Substitutions in a nanobody against a Streptomyces peptidase inhibitor

The target was a family I36 peptidase inhibitor from Streptomyces, possibly a single domain of it: MAGPATADSSGASAAECPPGGSLCLYEGTDFTGERFTVSSLGPGGVCVSLVDHGWGDRARSAINTHSGHAAMFLNDDCLGGPYQVPGNSSLADFGSFVPKSVWVPAD

The starting nanobody, numbered sequentially along its chain, was: EVKLVESGGGLVQPGGSLRLSCAASGSISRLDVYGWYRQTPGKQRDLVADINLSGRTFYGDSVKGRFTISRDNTKNTVYLQMNSLKPEDTAVYYCYGWVPGEGYYWGQGTQVTVSS

Here is the predicted structure of the unmutated complex.
């Protein structure tokens, strides 16, 4: 059974992050390059492995349109130093942090 | 509100051991991720180790094989056993807990000094 989250990859620019409940990860800093989008489809938050979707070494910036906080992790099972992306906020440059998984809230 | 209380820091000789504890108190009975960061003056903060509710662990490369993290879910307490301590392990160790949707809770830090 597919997990309770959706994920897609797109060449669309940063302005395209869906409002109201998405975590958009971008391959470039400053929300540039390909986009990978994560949302919870169920009533609760969900952990999504970026490695399982081919994004384990690609994300460099993020926009979070959930009202709740999302988090990024160094390991592919939502462990390893939660690096939070606050609700309705963005991180333009992850620096040296390279996420392998994310946790997203339910909106 | 969750409060984190650290204990176990101190001065130890190279090759020695210390055990850090961090207990969560307050309104939250379950933290999803518990862990430790450390901060050395003039250096970037290091993720030392963390552990989730199911007992899975993550260790920073510089401590793997020497440090062991564990948790007691009934007490909301995390433990860091630090063996074979080196001068490079000297830092302020910060306990943290993470609650999905709420964010971080941090302790005040405890000094660990490895020196002869």
């Amino acid at each position: 059974m597919a997990g309770p989250a959706t994920a897609d990859s797109s060449g669309a620019s940063a302005a395209e992050c869906p409002p109201g409940g998405s975590l958009c990860l971008y391959e470039g800093t400053d929300f540039t390059g390909e986009r990978f989008t994560v949302s919870s489809l169920g009533p609760g938050g969900v952990c999504v492995s970026l490695v399982d979707h081919g994004w384990g070494d690609r994300a460099r910036s993020a926009i979070n349109t959930h009202s709740g906080h999302a988090a990024m992790f160094l390991n592919d099972d939502c462990l390893g130093g939660p690096y939070q992306v606050p609700g309705n906020s963005s991180l333009a440059d992850f620096g040296s942090f390279v996420p392998k998984s994310v946790w997203v809230p339910a909106d | 509100e969750v409060k984190l209380v650290e204990s176990g820091g101190g001065l130890v000789q190279p090759g020695g051991s210390l055990r850090l504890s961090c207990a969560a108190s307050g309104s939250i009975s379950r933290l999803d991720v518990y862990g430790w960061y450390r901060q050395t003056p003039g250096k970037q903060r290091d993720l030392v180790a963390d552990i989730n509710l199911s007992g899975r662990t993550f260790y920073g490369d510089s401590v793997k094989g020497r440090f062991t993290i564990s948790r007691d879910n009934t007490k909301n307490t995390v433990y860091l056993q630090m063996n074979s301590l080196k001068p490079e392990d000297t830092a302020v160790y910060y306990c943290y807990g993470w609650v999905p949707g709420e964010g971080y809770y941090w302790g005040q830090g405890t000094q660990v000094t490895v020196s002869s």

Every structure and binding effect here was inferred by computation, and none was measured.

The first design combined V33T, D50N and I51L, and the predicted effect was strongly negative. Binder V33 had rested against target L79, which I51 only grazed, while D50 had hydrogen-bonded to the backbone of target G80 and G81. The variant could not be placed reliably, perhaps because its fit to this loop was disturbed.

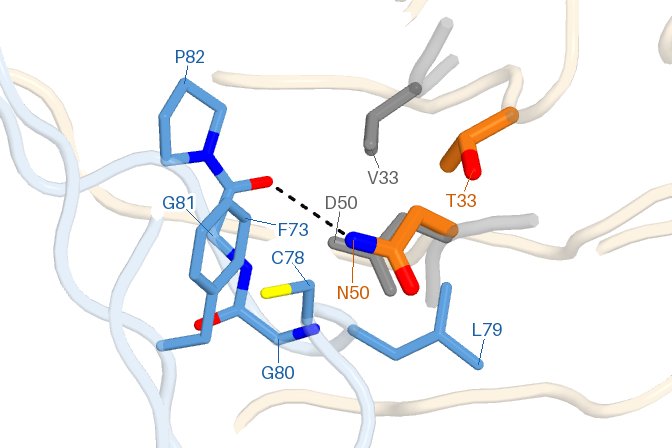
D50N and V33T near target L79, G80 and G81, with old side chains gray, new ones orange and target residues blue. These views use one predicted model apiece and draw its polar contacts as dashes; the description keeps to bonds found in a majority of the models.

R56W, E102A and G103R together also had a large negative predicted effect. Tryptophan could not keep binder R56's salt bridge to target D77, whereas the other two positions had made only marginal contact. The lost charge pair was a plausible cause, but no dependable model emerged.

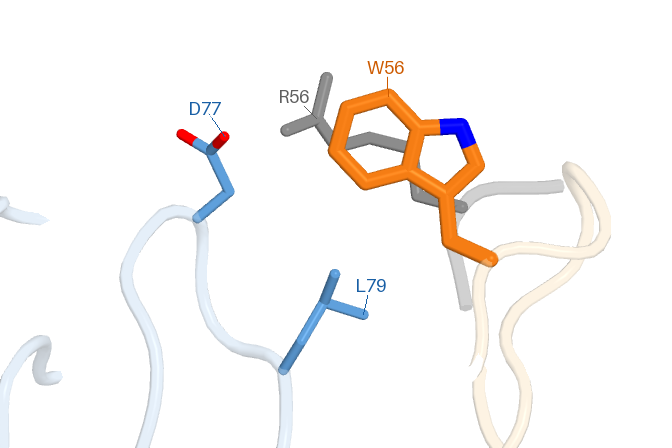
R56W beside target D77 and L79.

For T57I, W98S and E102L, the prediction was strongly negative. Binder W98, in CDR3, had covered target A71, F73, P82 and W103, a patch far too broad for serine. That made it a likelier culprit than the two peripheral positions, though the variant's placement was uncertain.

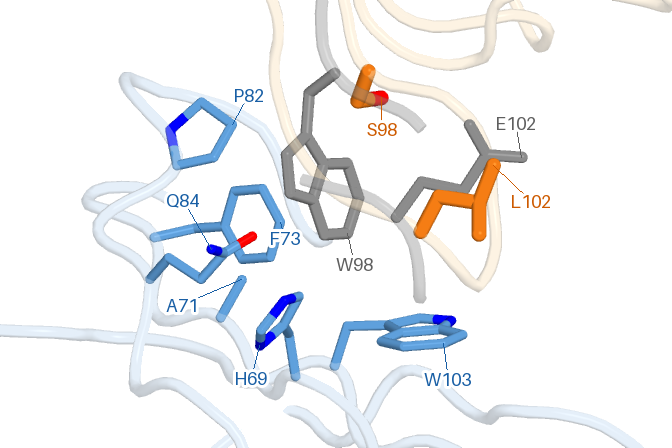
W98S and E102L laid onto the earlier pose, near target H69, A71, F73, P82 and W103.

W98Y alone had a strongly negative predicted effect too, and yielded no trustworthy complex. Tyrosine is aromatic but smaller than tryptophan and ends in a polar hydroxyl, so this largely nonpolar patch seemed to need more than just a ring.

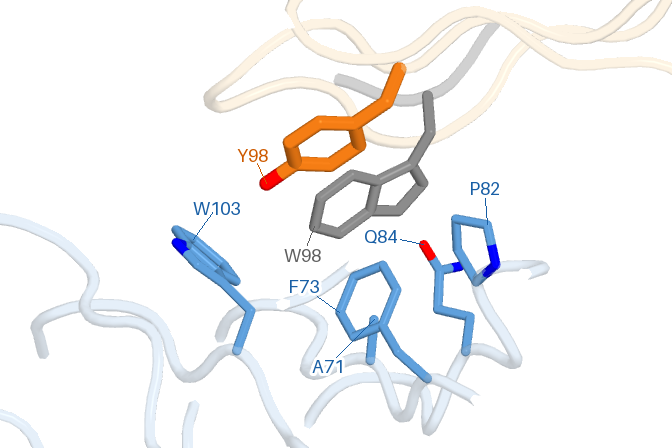
W98Y laid onto the earlier pose, near target A71, F73, P82 and W103.

With G101S, the predicted effect was negative. The binder's glycine had brushed target H69 and W103. Serine made no consistent contact, and binder F58 lost touch with target N75. Glycine may have allowed a CDR3 shape less accessible to other residues.

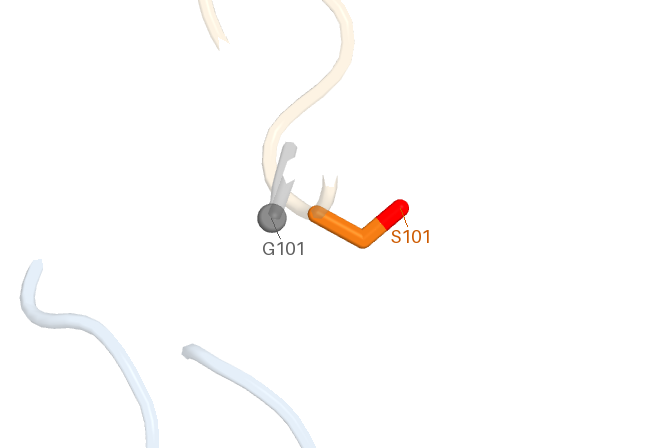
G101S, with the old binder laid onto the new pose.

Next came D50Y, G103S and Y104F, whose predicted effect was strongly negative. Binder Y104 had lain against target P82 and Q84 and hydrogen-bonded to their backbone. The design removed its hydroxyl and put a bulky ring where D50 had met the target's glycines. Either might explain why no clear binding arrangement was found.

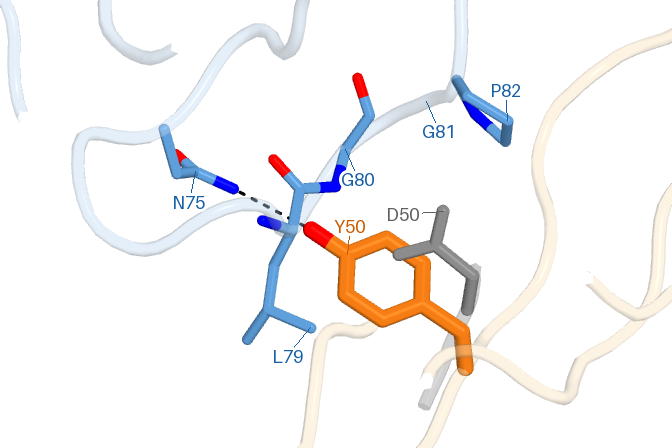
D50Y near target L79, G80 and G81.

D50F, Y96R and P100E gave a large negative predicted effect. All three altered contact sites: binder D50 at the target's glycines, Y96 against target P82, and P100 against target W103. A hydrogen-bonding group was removed and two ring contacts were traded for charged side chains, but without a credible model the causes stayed entangled.

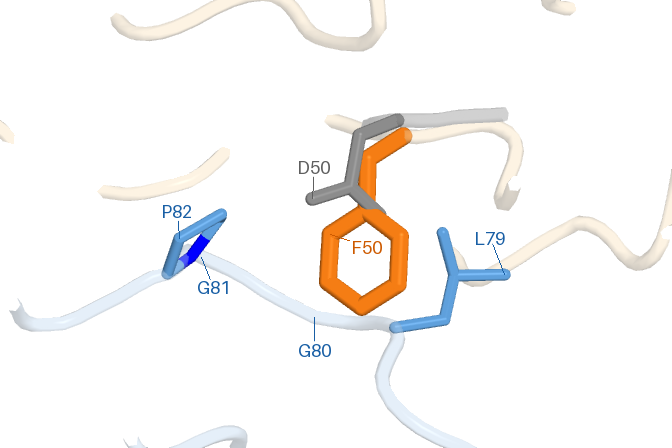
D50F laid onto the earlier pose, near target L79, G80, G81 and P82.

The prediction for N52D, T57P and G101D was negative. Binder D52 made fuller contact with target L79 than asparagine had, while P57 and D101 stayed at the fringe. These contacts did not explain the decline, although losing glycine 101 again fitted a cost in loop shape.

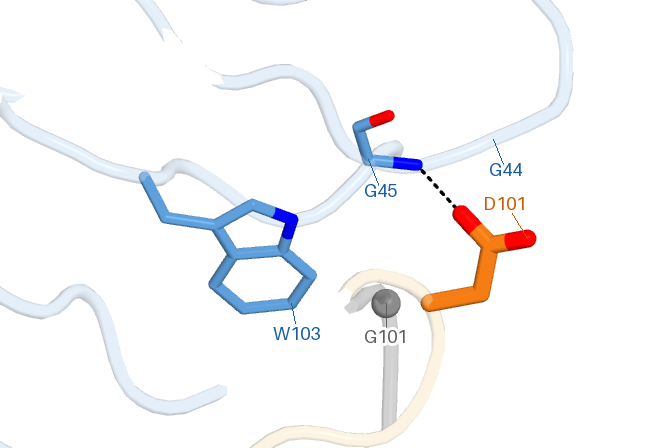
G101D near target G44, G45 and W103, with the old binder laid onto the new pose.

Y96V on its own had a negative predicted effect. The binder's tyrosine had leaned on target P82, as aromatic rings often do with proline, and valine was apparently too short to reach. A new contact between binder N52 and target L79 did not compensate.

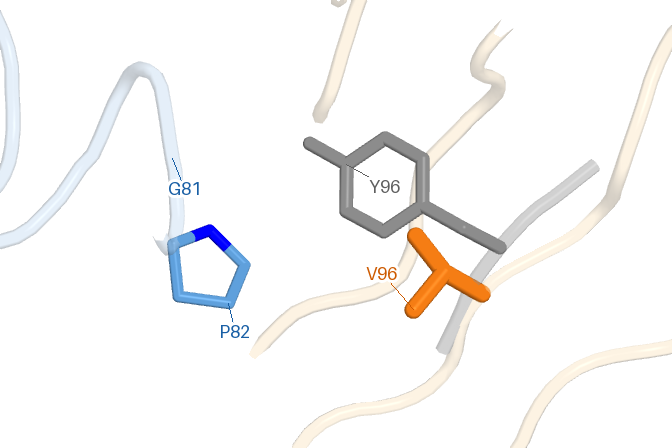
Y96V near target G81 and P82.

For N52R, the predicted effect was strongly negative. The binder's asparagine had only skimmed target L79, yet the variant had no reliable position on the target. A long, charged arginine may have been hard to accommodate beside that leucine, even with the target's acidic D77 nearby.

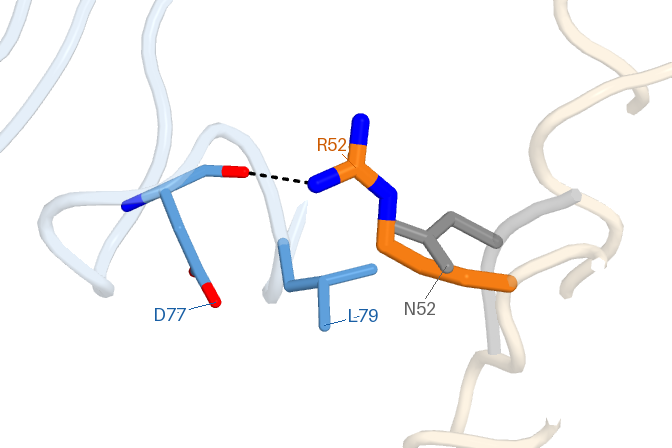
N52R near target D77 and L79.

D50S, Y96G and P100A were likewise strongly negative in the prediction. Each shrank a side chain that had met the target, at G80 and G81, at P82 and at W103 respectively. Lost contact surface could explain why no convincing complex formed. The starting nanobody remained the incumbent.

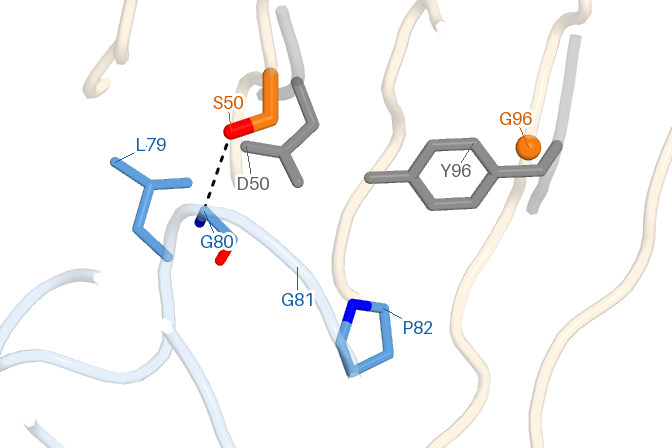
D50S and Y96G near target L79, G80, G81 and P82.

Then came T57F, Y96K and Y104M, whose predicted effect was positive, making this design the incumbent. At binder position 96, the ring contact with target P82 gave way to a hydrogen bond to the backbone of target G81. Lysine, unlike valine, has both the length and the amino group to reach a backbone carbonyl.

Binder M104 still lay against target P82 and Q84, without tyrosine's hydrogen bonds, and F57 hardly reached target L79, like the threonine before it. Binder N52 gained contact with that leucine as D50 lost it. The lysine's bond was an appealing explanation, but no single substitution could take the credit.

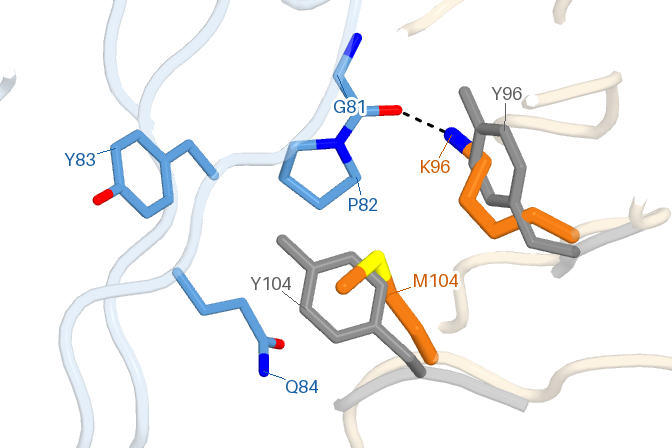
Y104M and Y96K near target G81, P82, Y83 and Q84.

On this incumbent, W98Y had a large negative predicted effect. This time a model showed what changed: tyrosine kept target F73 and P82 but let go of A71 and W103. That supported the idea that tryptophan's double ring was needed to span the patch.

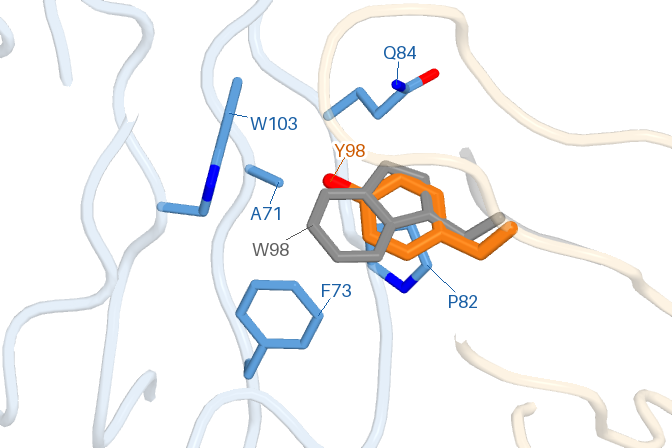
W98Y near target A71, F73, P82 and W103.

The predicted effect of F58I was also strongly negative. Binder F58, in CDR2, had spread across target L74, N75, L79 and G80, and isoleucine retained only N75 and L79. Binder V33 also lost target L79, although D50 regained it. Hydrophobicity alone seemed insufficient here, with a broad, flat ring fitting the loop better than a branched chain.

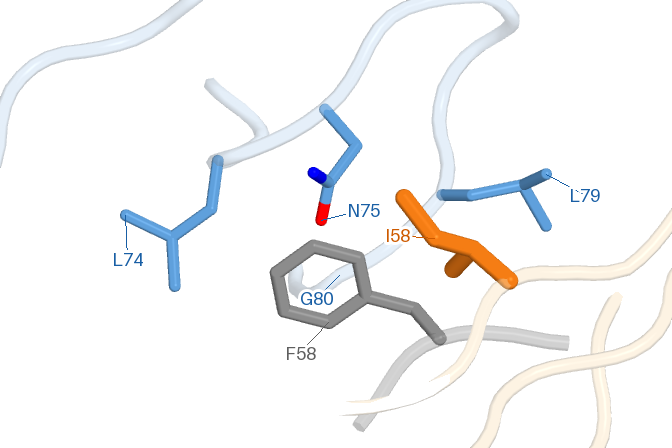
F58I near target L74, N75, L79 and G80.

M104Y restored the original tyrosine, and its predicted effect was positive. This design became the incumbent, carrying T57F and Y96K forward. Binder Y104 met target P82 and Q84 just as methionine had, and its original hydrogen bonds did not return, so the ring may simply have fitted better.

Nearby adjustments may also have helped. Binder K96 moved its backbone hydrogen bond from target G81 to P82 and settled against that proline, while Y37, in the binder's framework, took up a bond to the backbone of target G81. Binder R56 lay less snugly against target D77 but kept the salt bridge.

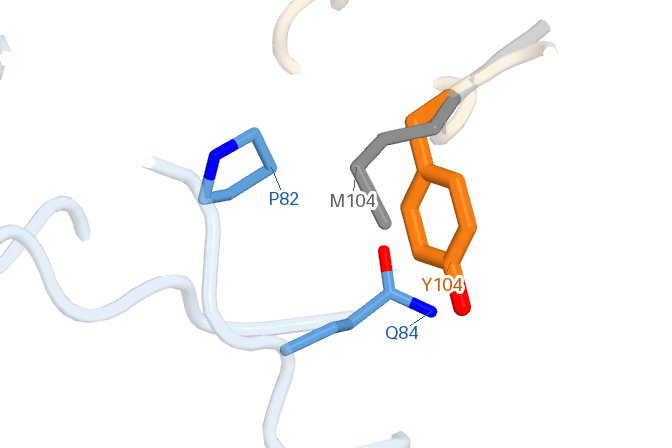
M104Y beside target P82 and Q84.

W98Y, made in this new background, had a strongly negative predicted effect. Tryptophan had still spanned target A71, F73, P82 and W103, and with tyrosine the complex could not be modelled with confidence. The preference for tryptophan thus held in all three backgrounds.

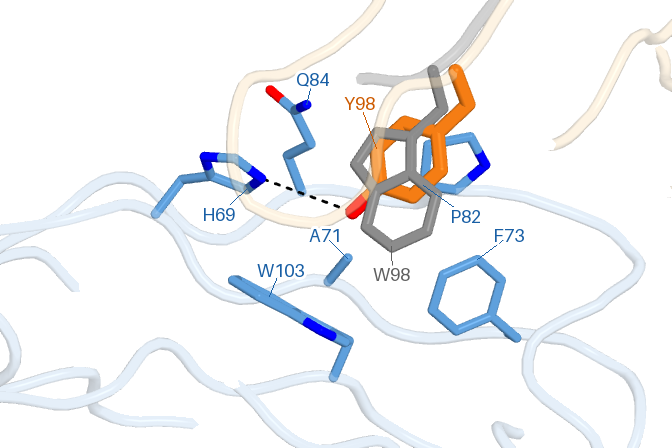
W98Y near target A71, F73, P82, Q84 and W103.

The best design overall differed from the start only by T57F and Y96K. Their joint predicted effect was strongly positive, with a confidently modelled interface, though neither was tested alone. Its sequence was: EVKLVESGGGLVQPGGSLRLSCAASGSISRLDVYGWYRQTPGKQRDLVADINLSGRFFYGDSVKGRFTISRDNTKNTVYLQMNSLKPEDTAVYYCKGWVPGEGYYWGQGTQVTVSS

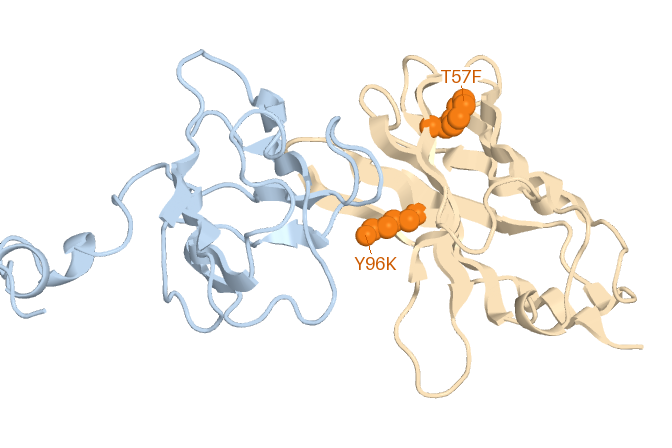
The whole final complex, with the target pale blue, the binder pale orange and the side chains from T57F and Y96K as orange spheres.

Against this target, the predictions favored broad aromatic side chains in the binder: tryptophan at 98 across target A71, F73, P82 and W103, phenylalanine at 58 along the loop around target L79, and tyrosine at 104 against target P82 and Q84. Polar binder residues D50, Y37 and K96 hydrogen-bonded to the target backbone from G80 to P82, with the lysine favored in combination with F57. Binder R56 paired with target D77, while binder V33, L47, N52 and P100 supplied the surrounding contacts.

The predictions argued most directly against tyrosine at 98, isoleucine at 58 and arginine at 52, and less severely against valine at 96, serine at 101 and methionine at 104. They also favored keeping binder V33, D50, R56 and P100, although those were only ever replaced alongside other residues.